Side-chain replacements in a minibinder against a glycerophosphodiester phosphodiesterase

The starting design was a 77-residue helical minibinder that lay across two helices of a glycerophosphodiester phosphodiesterase from an Acidimicrobiia bacterium. Binding was never measured, and every structure and outcome described here was computed.

Target sequence: MLTVPQDTFLIFGHRGASAHARENTREAIEVAAAQGAHGVELDVRRTADGELVVHHDSVVAGLGPIIEHTAGELRRHDPELLGFAEAMGACGDLIVNIEIKNFDTDPDFDPDDTVAAEVVAWVHEHGWEDRVIISSFNHATVDHIRHLSGAIATGQLILPGADAAKQLLHAHLRGHQALNPHLTSLTDPAELSAVAAGLDMWLVAWTVDDPETIRGLRSSGFTGIITNDPAGATAAVST

Starting binder sequence: MLTIIEKLRLIFEGEGVTLEEMEERVRILRAENEAIGKPSPLDRFMLRVAEQIYARMKNGKFSPAYFEGLDDLDDNQ

Computed backbone of the complex, before any changes:
């Protein structure tokens, strides 16, 4: 299972270094590593022919829902679109936060958690258990991942407006290692950090680009951040 | 003394929990904190959440949305 080194504040590139390169591409991953990120966050979806690809939105502009097209059709339309295995290979030694998109309002809503099961199988097949955390806004999906594997770290993403402290307690009871609160849900970061410390839980906030906010979260005892700008984040914590 | 997991189960487990049962769970958690003497931030927060659940159940305003931190919007929206 992934472990966080003591006294390390983790910097995750949001879809890679998305402030500096096109999100969810090889270049965005490589730039994040060059800028001193400890890891990247990537979004995973499934194609019509059952391939896993890295893309935030369920729909590709000018083409339509990813679930309705083969990986070949998607690559012809968008040559920079990464397959999941290609993206993991591009990460090198980075920690990877693998986000499973599973909203019931999306055309690729996956009530059987097929994507989650395939990602878990891939992680075990390739021996990546110590390098990944799998997260989702779909809490039932994250619970299912925890059920499928005791060896892979799991994170509960929470939406803007959600109560981070109550969700932290609930995530711990469900056996998750991390809570990923939205920046706007952090009314008392020091209290949240103290509660998380009592649970031996990780706090990784998203999406945090402001240097003063980054320093404040680090000082409050947060585990890390997901940022569009790894260069700015690295500079902010280098003092 | 209850473990952290046992305390969390008192807070979150039991679909169909009655108001009387939730009142008893609050009493148990309060007694646990009193026995500690100097409860941690986590200990204090767990009791506060249980008290909030009980108060909302007492007023007929408790819903699953409370755990998501979205306030019980279905009660007042």
């Amino acid at each position: 299972m992934l472990t966080v080194p003591q006294d390390t504040f983790l910097i995750f590139g949001h879809r890679g270094a998305s402030a500096h390169a096109r999100e969810n591409t090889r270049e965005a991953i490589e730039v994040a590593a060059a800028q001193g990120a400890h890891g990247v966050e990537l979004d995973v979806r499934r194609t019509a022919d059952g391939e896993l690809v890295v893309h935030h939105d369920s729909v590709v502009a000018g083409l339509g829902p990813i679930i309705e097209h083969t990986a070949g059709e998607l690559r012809r339309h968008d040559p920079e679109l990464l397959g999941f295995a290609e993206a993991m290979g591009a990460c090198g030694d980075l920690i990877v936060n693998i986000e499973i998109k599973n909203f019931d309002t999306d055309p690729d809503f996956d009530p059987d958690d097929t994507v989650a099961a395939e990602v878990v199988a891939w992680v075990h097949e390739h021996g990546w258990e110590d390098r990944v955390i799998i997260s989702s806004f779909n809490h039932a999906t994250v619970d299912h991942i925890r059920h499928l594997s005791g060896a892979i770290a799991t994170g509960q993403l929470i939406l803007p407006g959600a109560d981070a402290a109550k969700q932290l307690l609930h995530a711990h009871l469900r056996g998750h290692q991390a809570l990923n609160p939205h920046l706007t849900s952090l009314t008392d970061p020091a209290e949240l950090s103290a509660v998380a410390a009592g649970l031996d839980m990780w706090l990784v906030a998203w999406t945090v680009d402001d240097p003063e906010t980054i320093r404040g979260l680090r000082s409050s005892g947060f585990t890390g951040i997901i940022t569009n700008d790894p260069a700015g984040a690295t500079a902010a914590v280098s003092t | 003394m209850l473990t952290i997991i046992e305390k969390l189960r008192l807070i979150f487990e039991g679909e169909g929990v009655t108001l009387e049962e939730m009142e008893e769970r609050v009493r148990i958690l309060r007694a646990e904190n009193e026995a500690i003497g100097k409860p941690s931030p986590l200990d204090r927060f767990m009791l506060r959440v249980a008290e909030q659940i009980y108060a909302r159940m007492k007023n007929g305003k408790f819903s699953p949305a409370y755990f998501e931190g979205l306030d019980d919007l279905d009660d007042n929206q």

From the binder's first helix, L8 and F12 covered target L169 and L173. Along its third helix, P41 met target A194, L42 met G198 and L199, and F45, M46 and V49 converged on L169, while R48 formed a salt bridge with target E191. From the fourth helix, Y66 rested against target K166 and E68 hydrogen-bonded to Q167. This sequence was the initial working design, and each set of binder replacements was made in, and compared with, the working design of the moment.

The Y66F/E68D/G69D design ranked lower and was set aside. F66 still lay against target K166, but the shorter D68 lost the hydrogen bonds to Q167, and loop residue D69 brought a negative charge near target D163. Either change could have contributed.

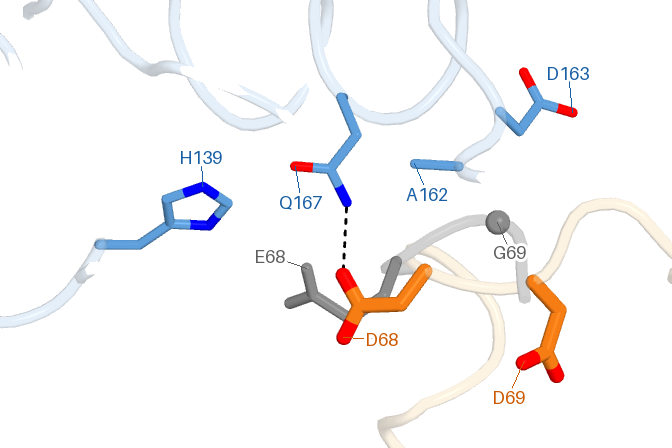
E68D and G69D are shown near target D163 and Q167, with old side chains gray, new ones orange and target residues blue. Each close-up shows one of several predicted models, with close polar atoms joined by dashes; the discussion ignores those that don't recur across predictions.

With L8R/R48A/V49Y, predicted binding was greatly reduced, and the binder could not be placed reliably. The replacements put a charge and a bulky ring at two positions that had covered target L169, and removed the partner of target E191. Their effects could not be separated.

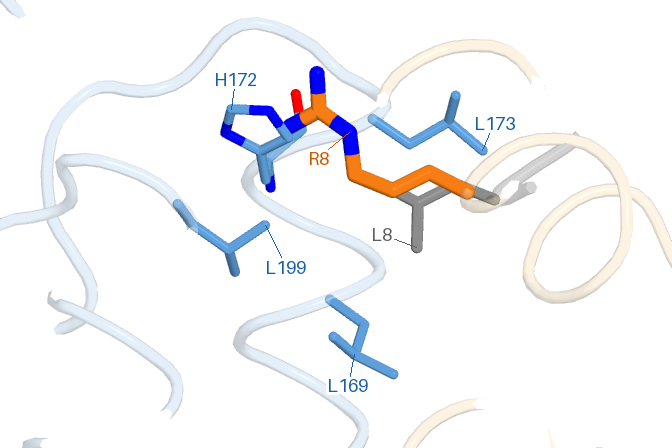
L8R is laid onto the earlier pose beside target L169, H172, L173 and L199.

R48E alone ranked higher and became the working design. The salt bridge to target E191 disappeared, and the glutamate found no lasting partner. Elsewhere, binder R9, F12 and P41 gained contacts with target L173, R174 and E191, respectively, while L8 left H172 and F12 left L169. These exchanges did not readily explain the gain.

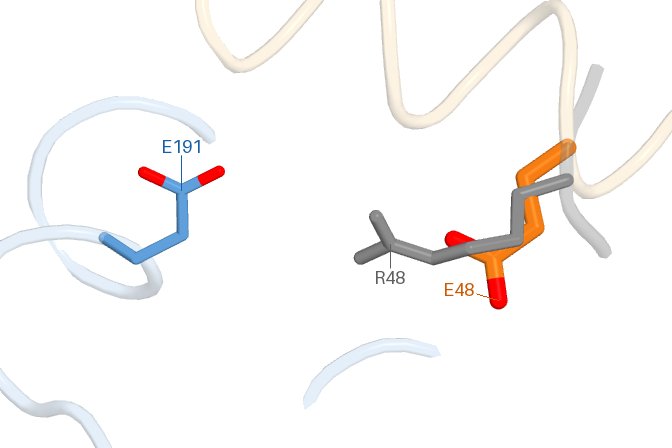
R48E is shown with target E191.

P41A/E48R/F67L left predicted binding essentially unchanged and was not adopted. A41 kept target A194 but lost E191, and the restored arginine did not recover its salt bridge. In the fourth helix, F67 had rested on target L169, H170 and L173, which the smaller leucine only grazed.

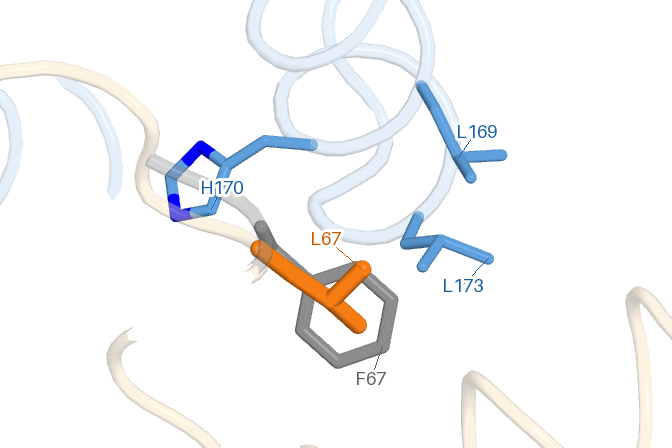
F67L is shown beside target L169, H170 and L173.

The P41A/Y66L/F67W design was far inferior by the score and yielded no dependable complex. Because P41A had been tolerated in the preceding combination, suspicion fell on the fourth helix. Leucine removed the ring lying against target K166, and tryptophan may have been too large for the space beside L169, H170 and L173.

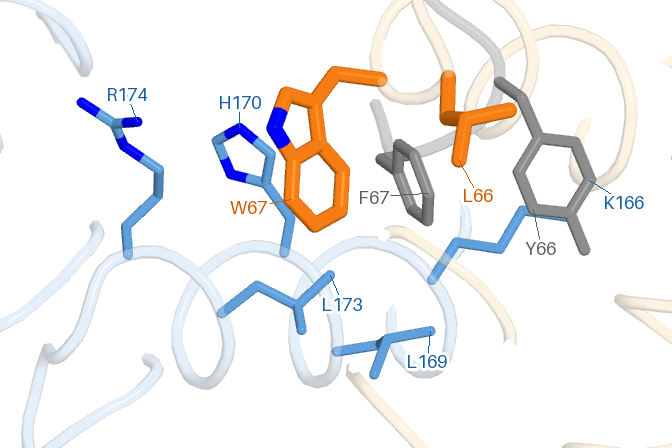
F67W and Y66L are laid onto the earlier pose near target K166, L169, H170 and L173.

I5D/F45V/E68Y improved predicted binding and was carried forward. In the first helix, D5 hydrogen-bonded to target H172, which isoleucine had only brushed. V45 kept target L169 and V195 but gave up A165, and position 68 exchanged a backbone hydrogen bond to Q167 for one to H170. The binder shifted, bringing L8 back to target H172, F12 back to L169 and L42 onto V195, while the contacts gained with R48E lapsed. A smaller residue at 45 may have allowed this reseating, although no design isolated it.

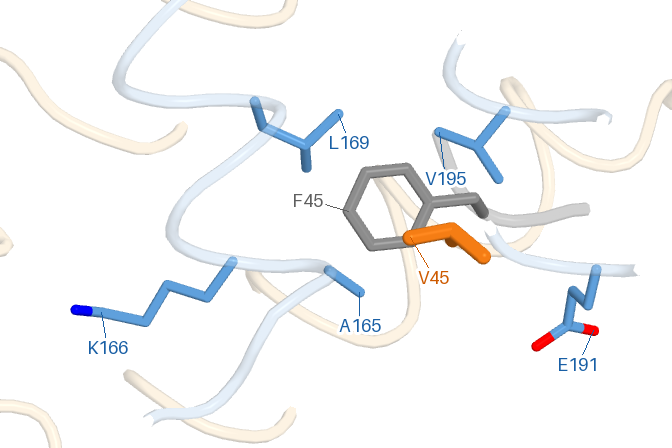
F45V is shown among target A165, L169, E191 and V195.

F12Y/V49L/Q52Y ranked far below the new working design, and its placement was uncertain. F12 and V49 had both fitted against target K166 and L169, where an added hydroxyl or a longer branch may have been hard to accommodate. Q52 had only skimmed target D163, but its replacement could also have mattered.

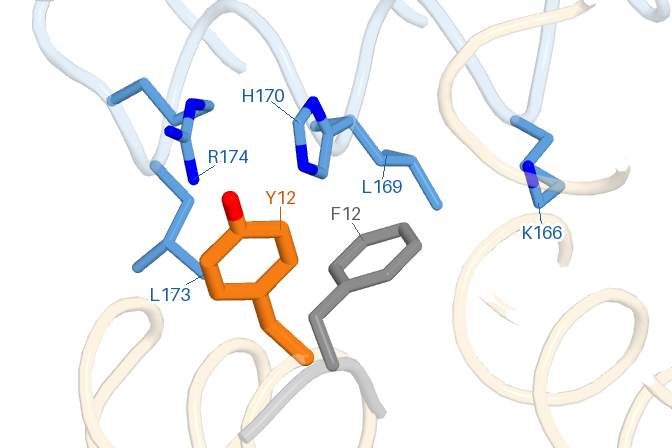
F12Y is laid onto the earlier pose near target K166, L169, H170 and L173.

The single replacement V49D was expected to reduce affinity sharply. Aspartate still reached from the third helix to target K166 and L169, while binder V45 gained A165 and L8 lost L173. Stripping water from a carboxylate to hold it against leucine is costly, and the nearby lysine apparently did not compensate.

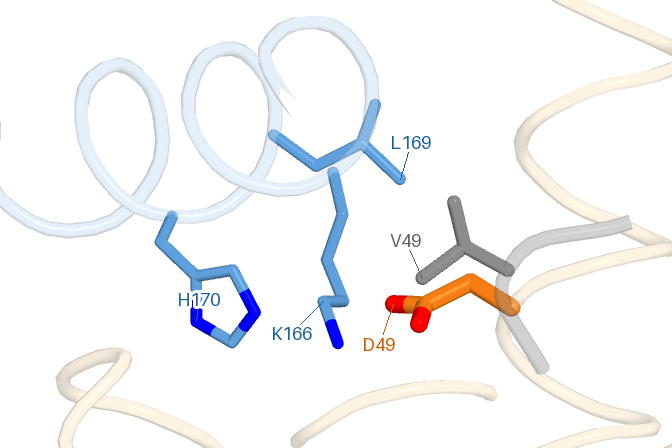
V49D is shown against target K166, L169 and H170.

I11M/V45I/D72M was inferior by the score. M11 reached from the first helix onto target L169, and I45 added A165, but binder L42 lost V195. In the loop after the fourth helix, D72 had formed a salt bridge with target K166, whereas methionine lay against L159 and A162. The added nonpolar contact may have been worth less than the charge pair and the earlier fit.

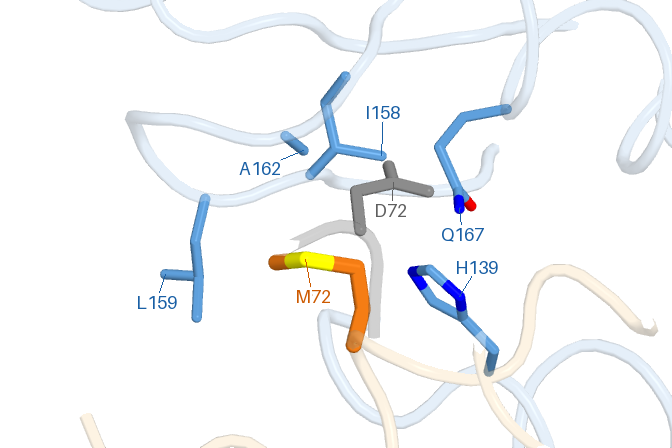
D72M is shown near target L159 and A162, with the old binder laid onto the new pose.

Predicted binding fell steeply with F12T/P41L/Y66W. F12 had spanned target K166, L169, H170 and L173, of which threonine retained only L173. W66 lost both the packing and the backbone hydrogen bond that tyrosine had made with K166. Although L41 found target A165, E191 and V195, the binder moved and its D5 parted from H172. Losing two aromatic supports was a plausible cause.

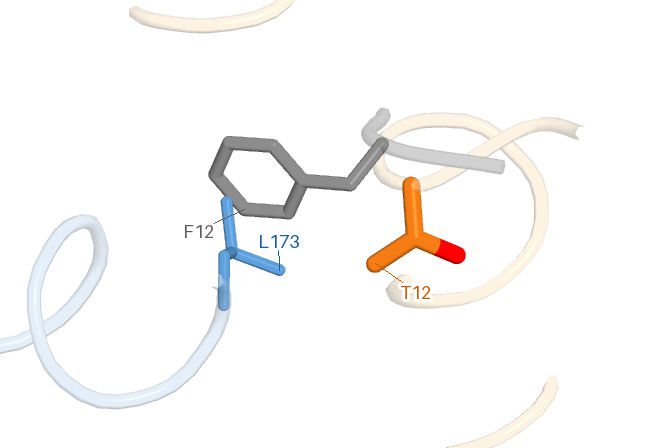
F12T is shown beside target L173, with the old binder laid onto the new pose.

The I4T/D5Q/V45A design ranked far lower and adopted a different pose. T4 remained peripheral, Q5 bonded to the backbone of target A194 instead of H172, and A45 lay against K166 instead of L169 and V195. This suggested that D5, V45 or both had helped to hold the binder in register.

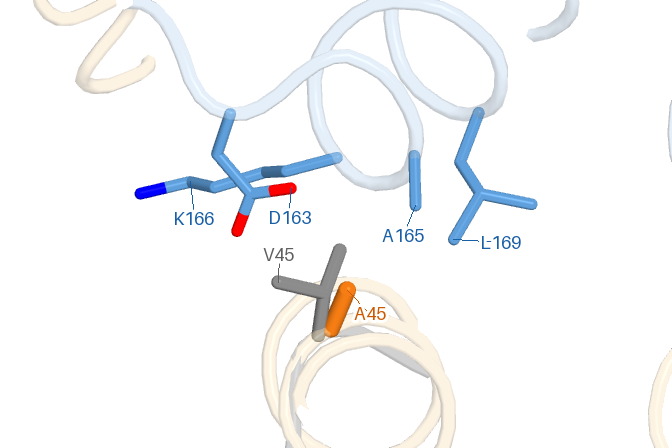
V45A is shown near target A165, K166 and L169, with the old binder superimposed on the new pose.

Q52F reduced predicted binding. The third-helix glutamine had made only glancing contact with target D163, and phenylalanine found no stable contact at all. The pose shifted, and binder Y66 lost its backbone hydrogen bond to target K166, so the cost may have been indirect.

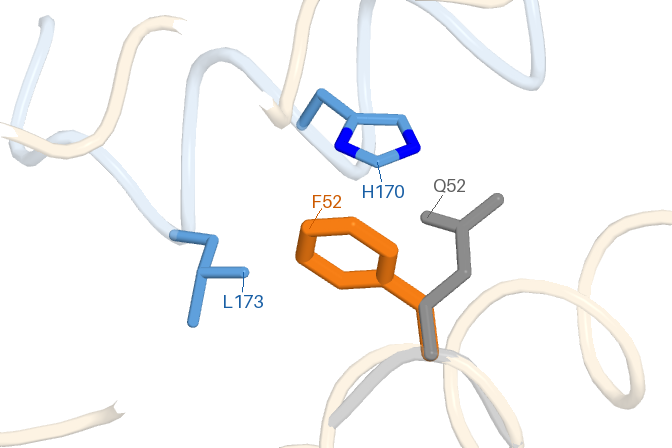
Q52F is shown with target H170 and L173, the old binder being laid onto the new pose.

R9V/P41Y/L42W proved far inferior by the score. V9 lost the arginine's light touch on target L173, Y41 moved from A194 to D163 and A165, and W42 abandoned G198 and L199 for a patch including A165, L169 and L192. The large rings made extensive contacts in a different pose, perhaps because they could not fit the original one.

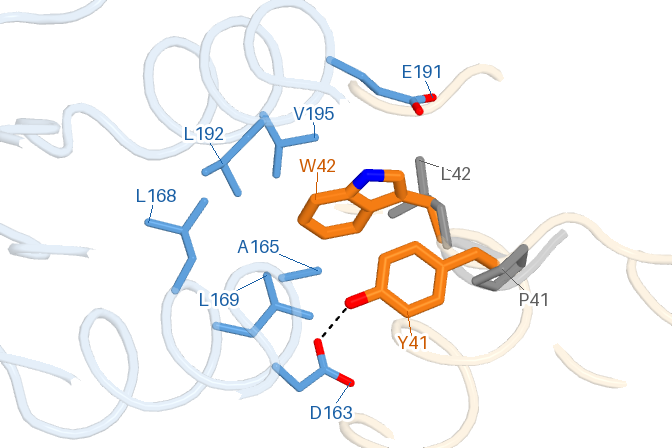
L42W and P41Y are shown near target D163, A165, L169 and L192, with the old binder laid onto the new pose.

L42Y by itself also ranked far lower. Leucine had nestled against target V195, G198 and L199; tyrosine kept the first two but lost L199, which binder I4 contacted instead. Glycine leaves a shallow hollow on a helix, and this one probably suited a branched aliphatic group better than a long ring with a polar tip.

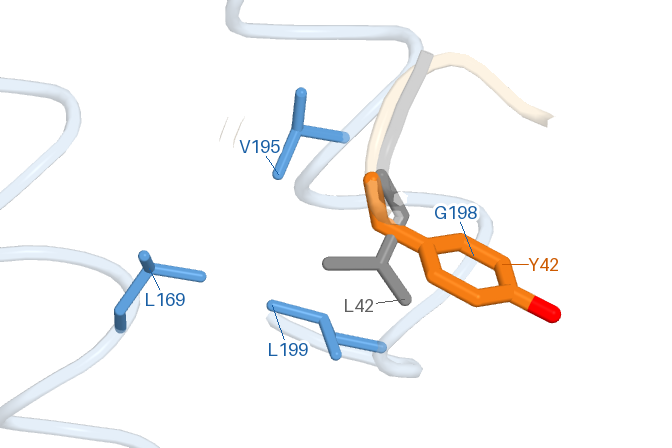
L42Y is shown against target V195, G198 and L199.

For R9L/L42Y/V45L, predicted binding was again greatly reduced. L9 settled on target L173 and L45 added A165, while Y42 touched G198 and L199 but lost V195. The extra nonpolar contacts did not rescue a design carrying L42Y, and the working design stood.

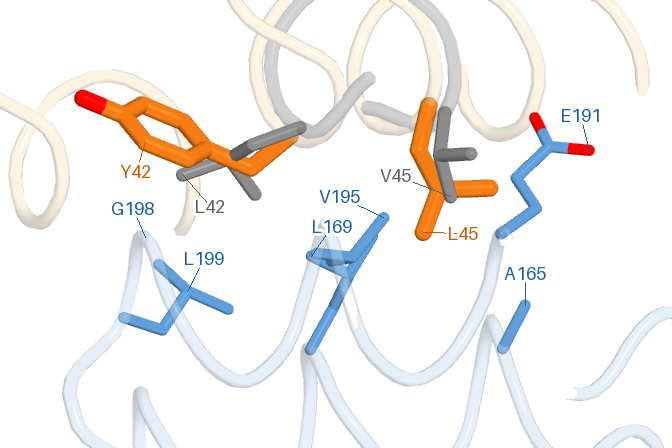
L42Y and V45L are shown with target A165, L169, V195, G198 and L199.

P41A/E48R/F67L, now made in the background containing I5D/F45V/E68Y, ranked far higher and became the working design. A41 rested only lightly near target A194 and V195, and R48 took over the salt bridge to E191 from binder R44. F67 had lacked a lasting contact in this background, whereas L67 made backbone hydrogen bonds to target Q167 and H170. Binder V45 and Y68 also gained contacts with E191 and R174, respectively. The same replacements had earlier been neutral, so their value depended on context, plausibly because R48 could now reach its partner and F67 had no packing left to lose.

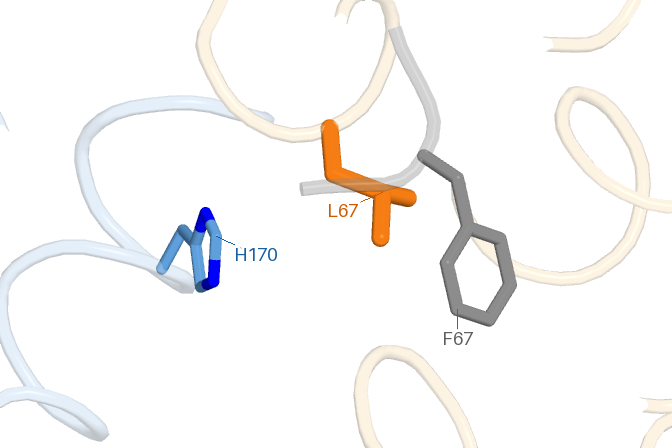
F67L is shown beside target H170.

Y68N was expected to reduce affinity and was not kept. The fourth-helix tyrosine had lain against target H139, H170 and R174, whereas asparagine offered only a backbone hydrogen bond to H139. Histidine and arginine present flat faces that pair well with a ring, and a small amide probably could not replace that contact.

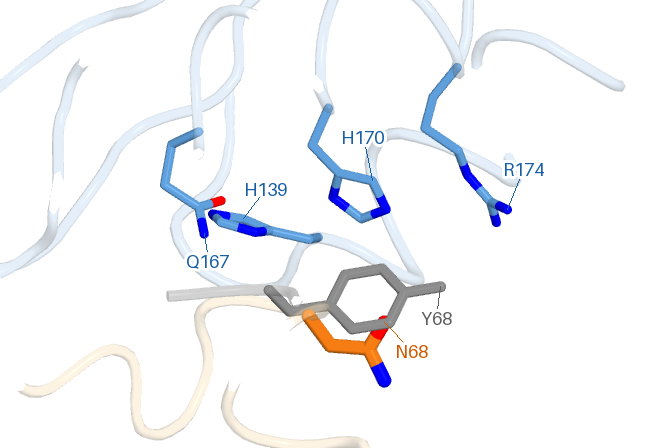
Y68N is shown among target H139, Q167, H170 and R174.

The best design overall therefore carried I5D/P41A/F45V/F67L/E68Y, with position 48 returned to arginine. It ranked far above the start, and its interface was predicted with confidence.

Final binder sequence: MLTIDEKLRLIFEGEGVTLEEMEERVRILRAENEAIGKPSALDRVMLRVAEQIYARMKNGKFSPAYLYGLDDLDDNQ

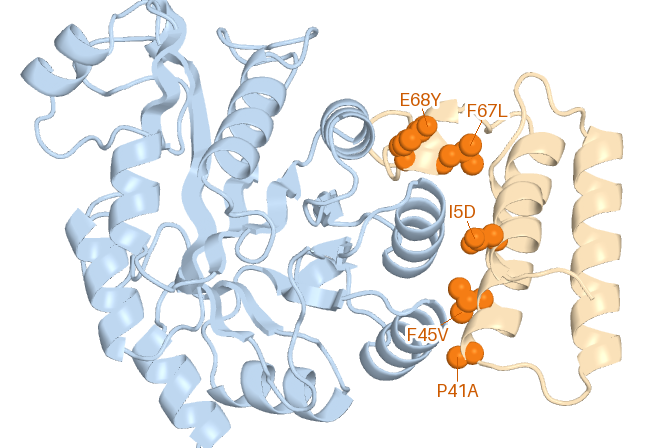
The whole final complex is shown with the target pale blue, the binder pale orange and the side chains that differ from the start as orange spheres.

Taken together, the predictions favored closely fitted nonpolar cover for target L169, L173, V195 and L199, supplied by binder L8, F12, L42, V45, M46 and V49. Single replacements gave the clearest support for leucine over tyrosine at 42 and for valine over a charged residue at 49. Phenylalanine at 12 and valine at 45 were favored too, although only combined replacements tested them.

Around this core, the predictions favored aspartate at 5 facing target H172, tyrosine at 66 against K166, and an aromatic ring at 68 beside H139, H170 and R174. Alanine at 41, arginine at 48 opposite target E191 and leucine at 67 helped as a group, and only once D5, V45 and Y68 were present. The changes to avoid were charge within the nonpolar core, large rings at 41, 42 or 52, and added hydrophobic bulk that came at the expense of an existing hydrogen bond or salt bridge.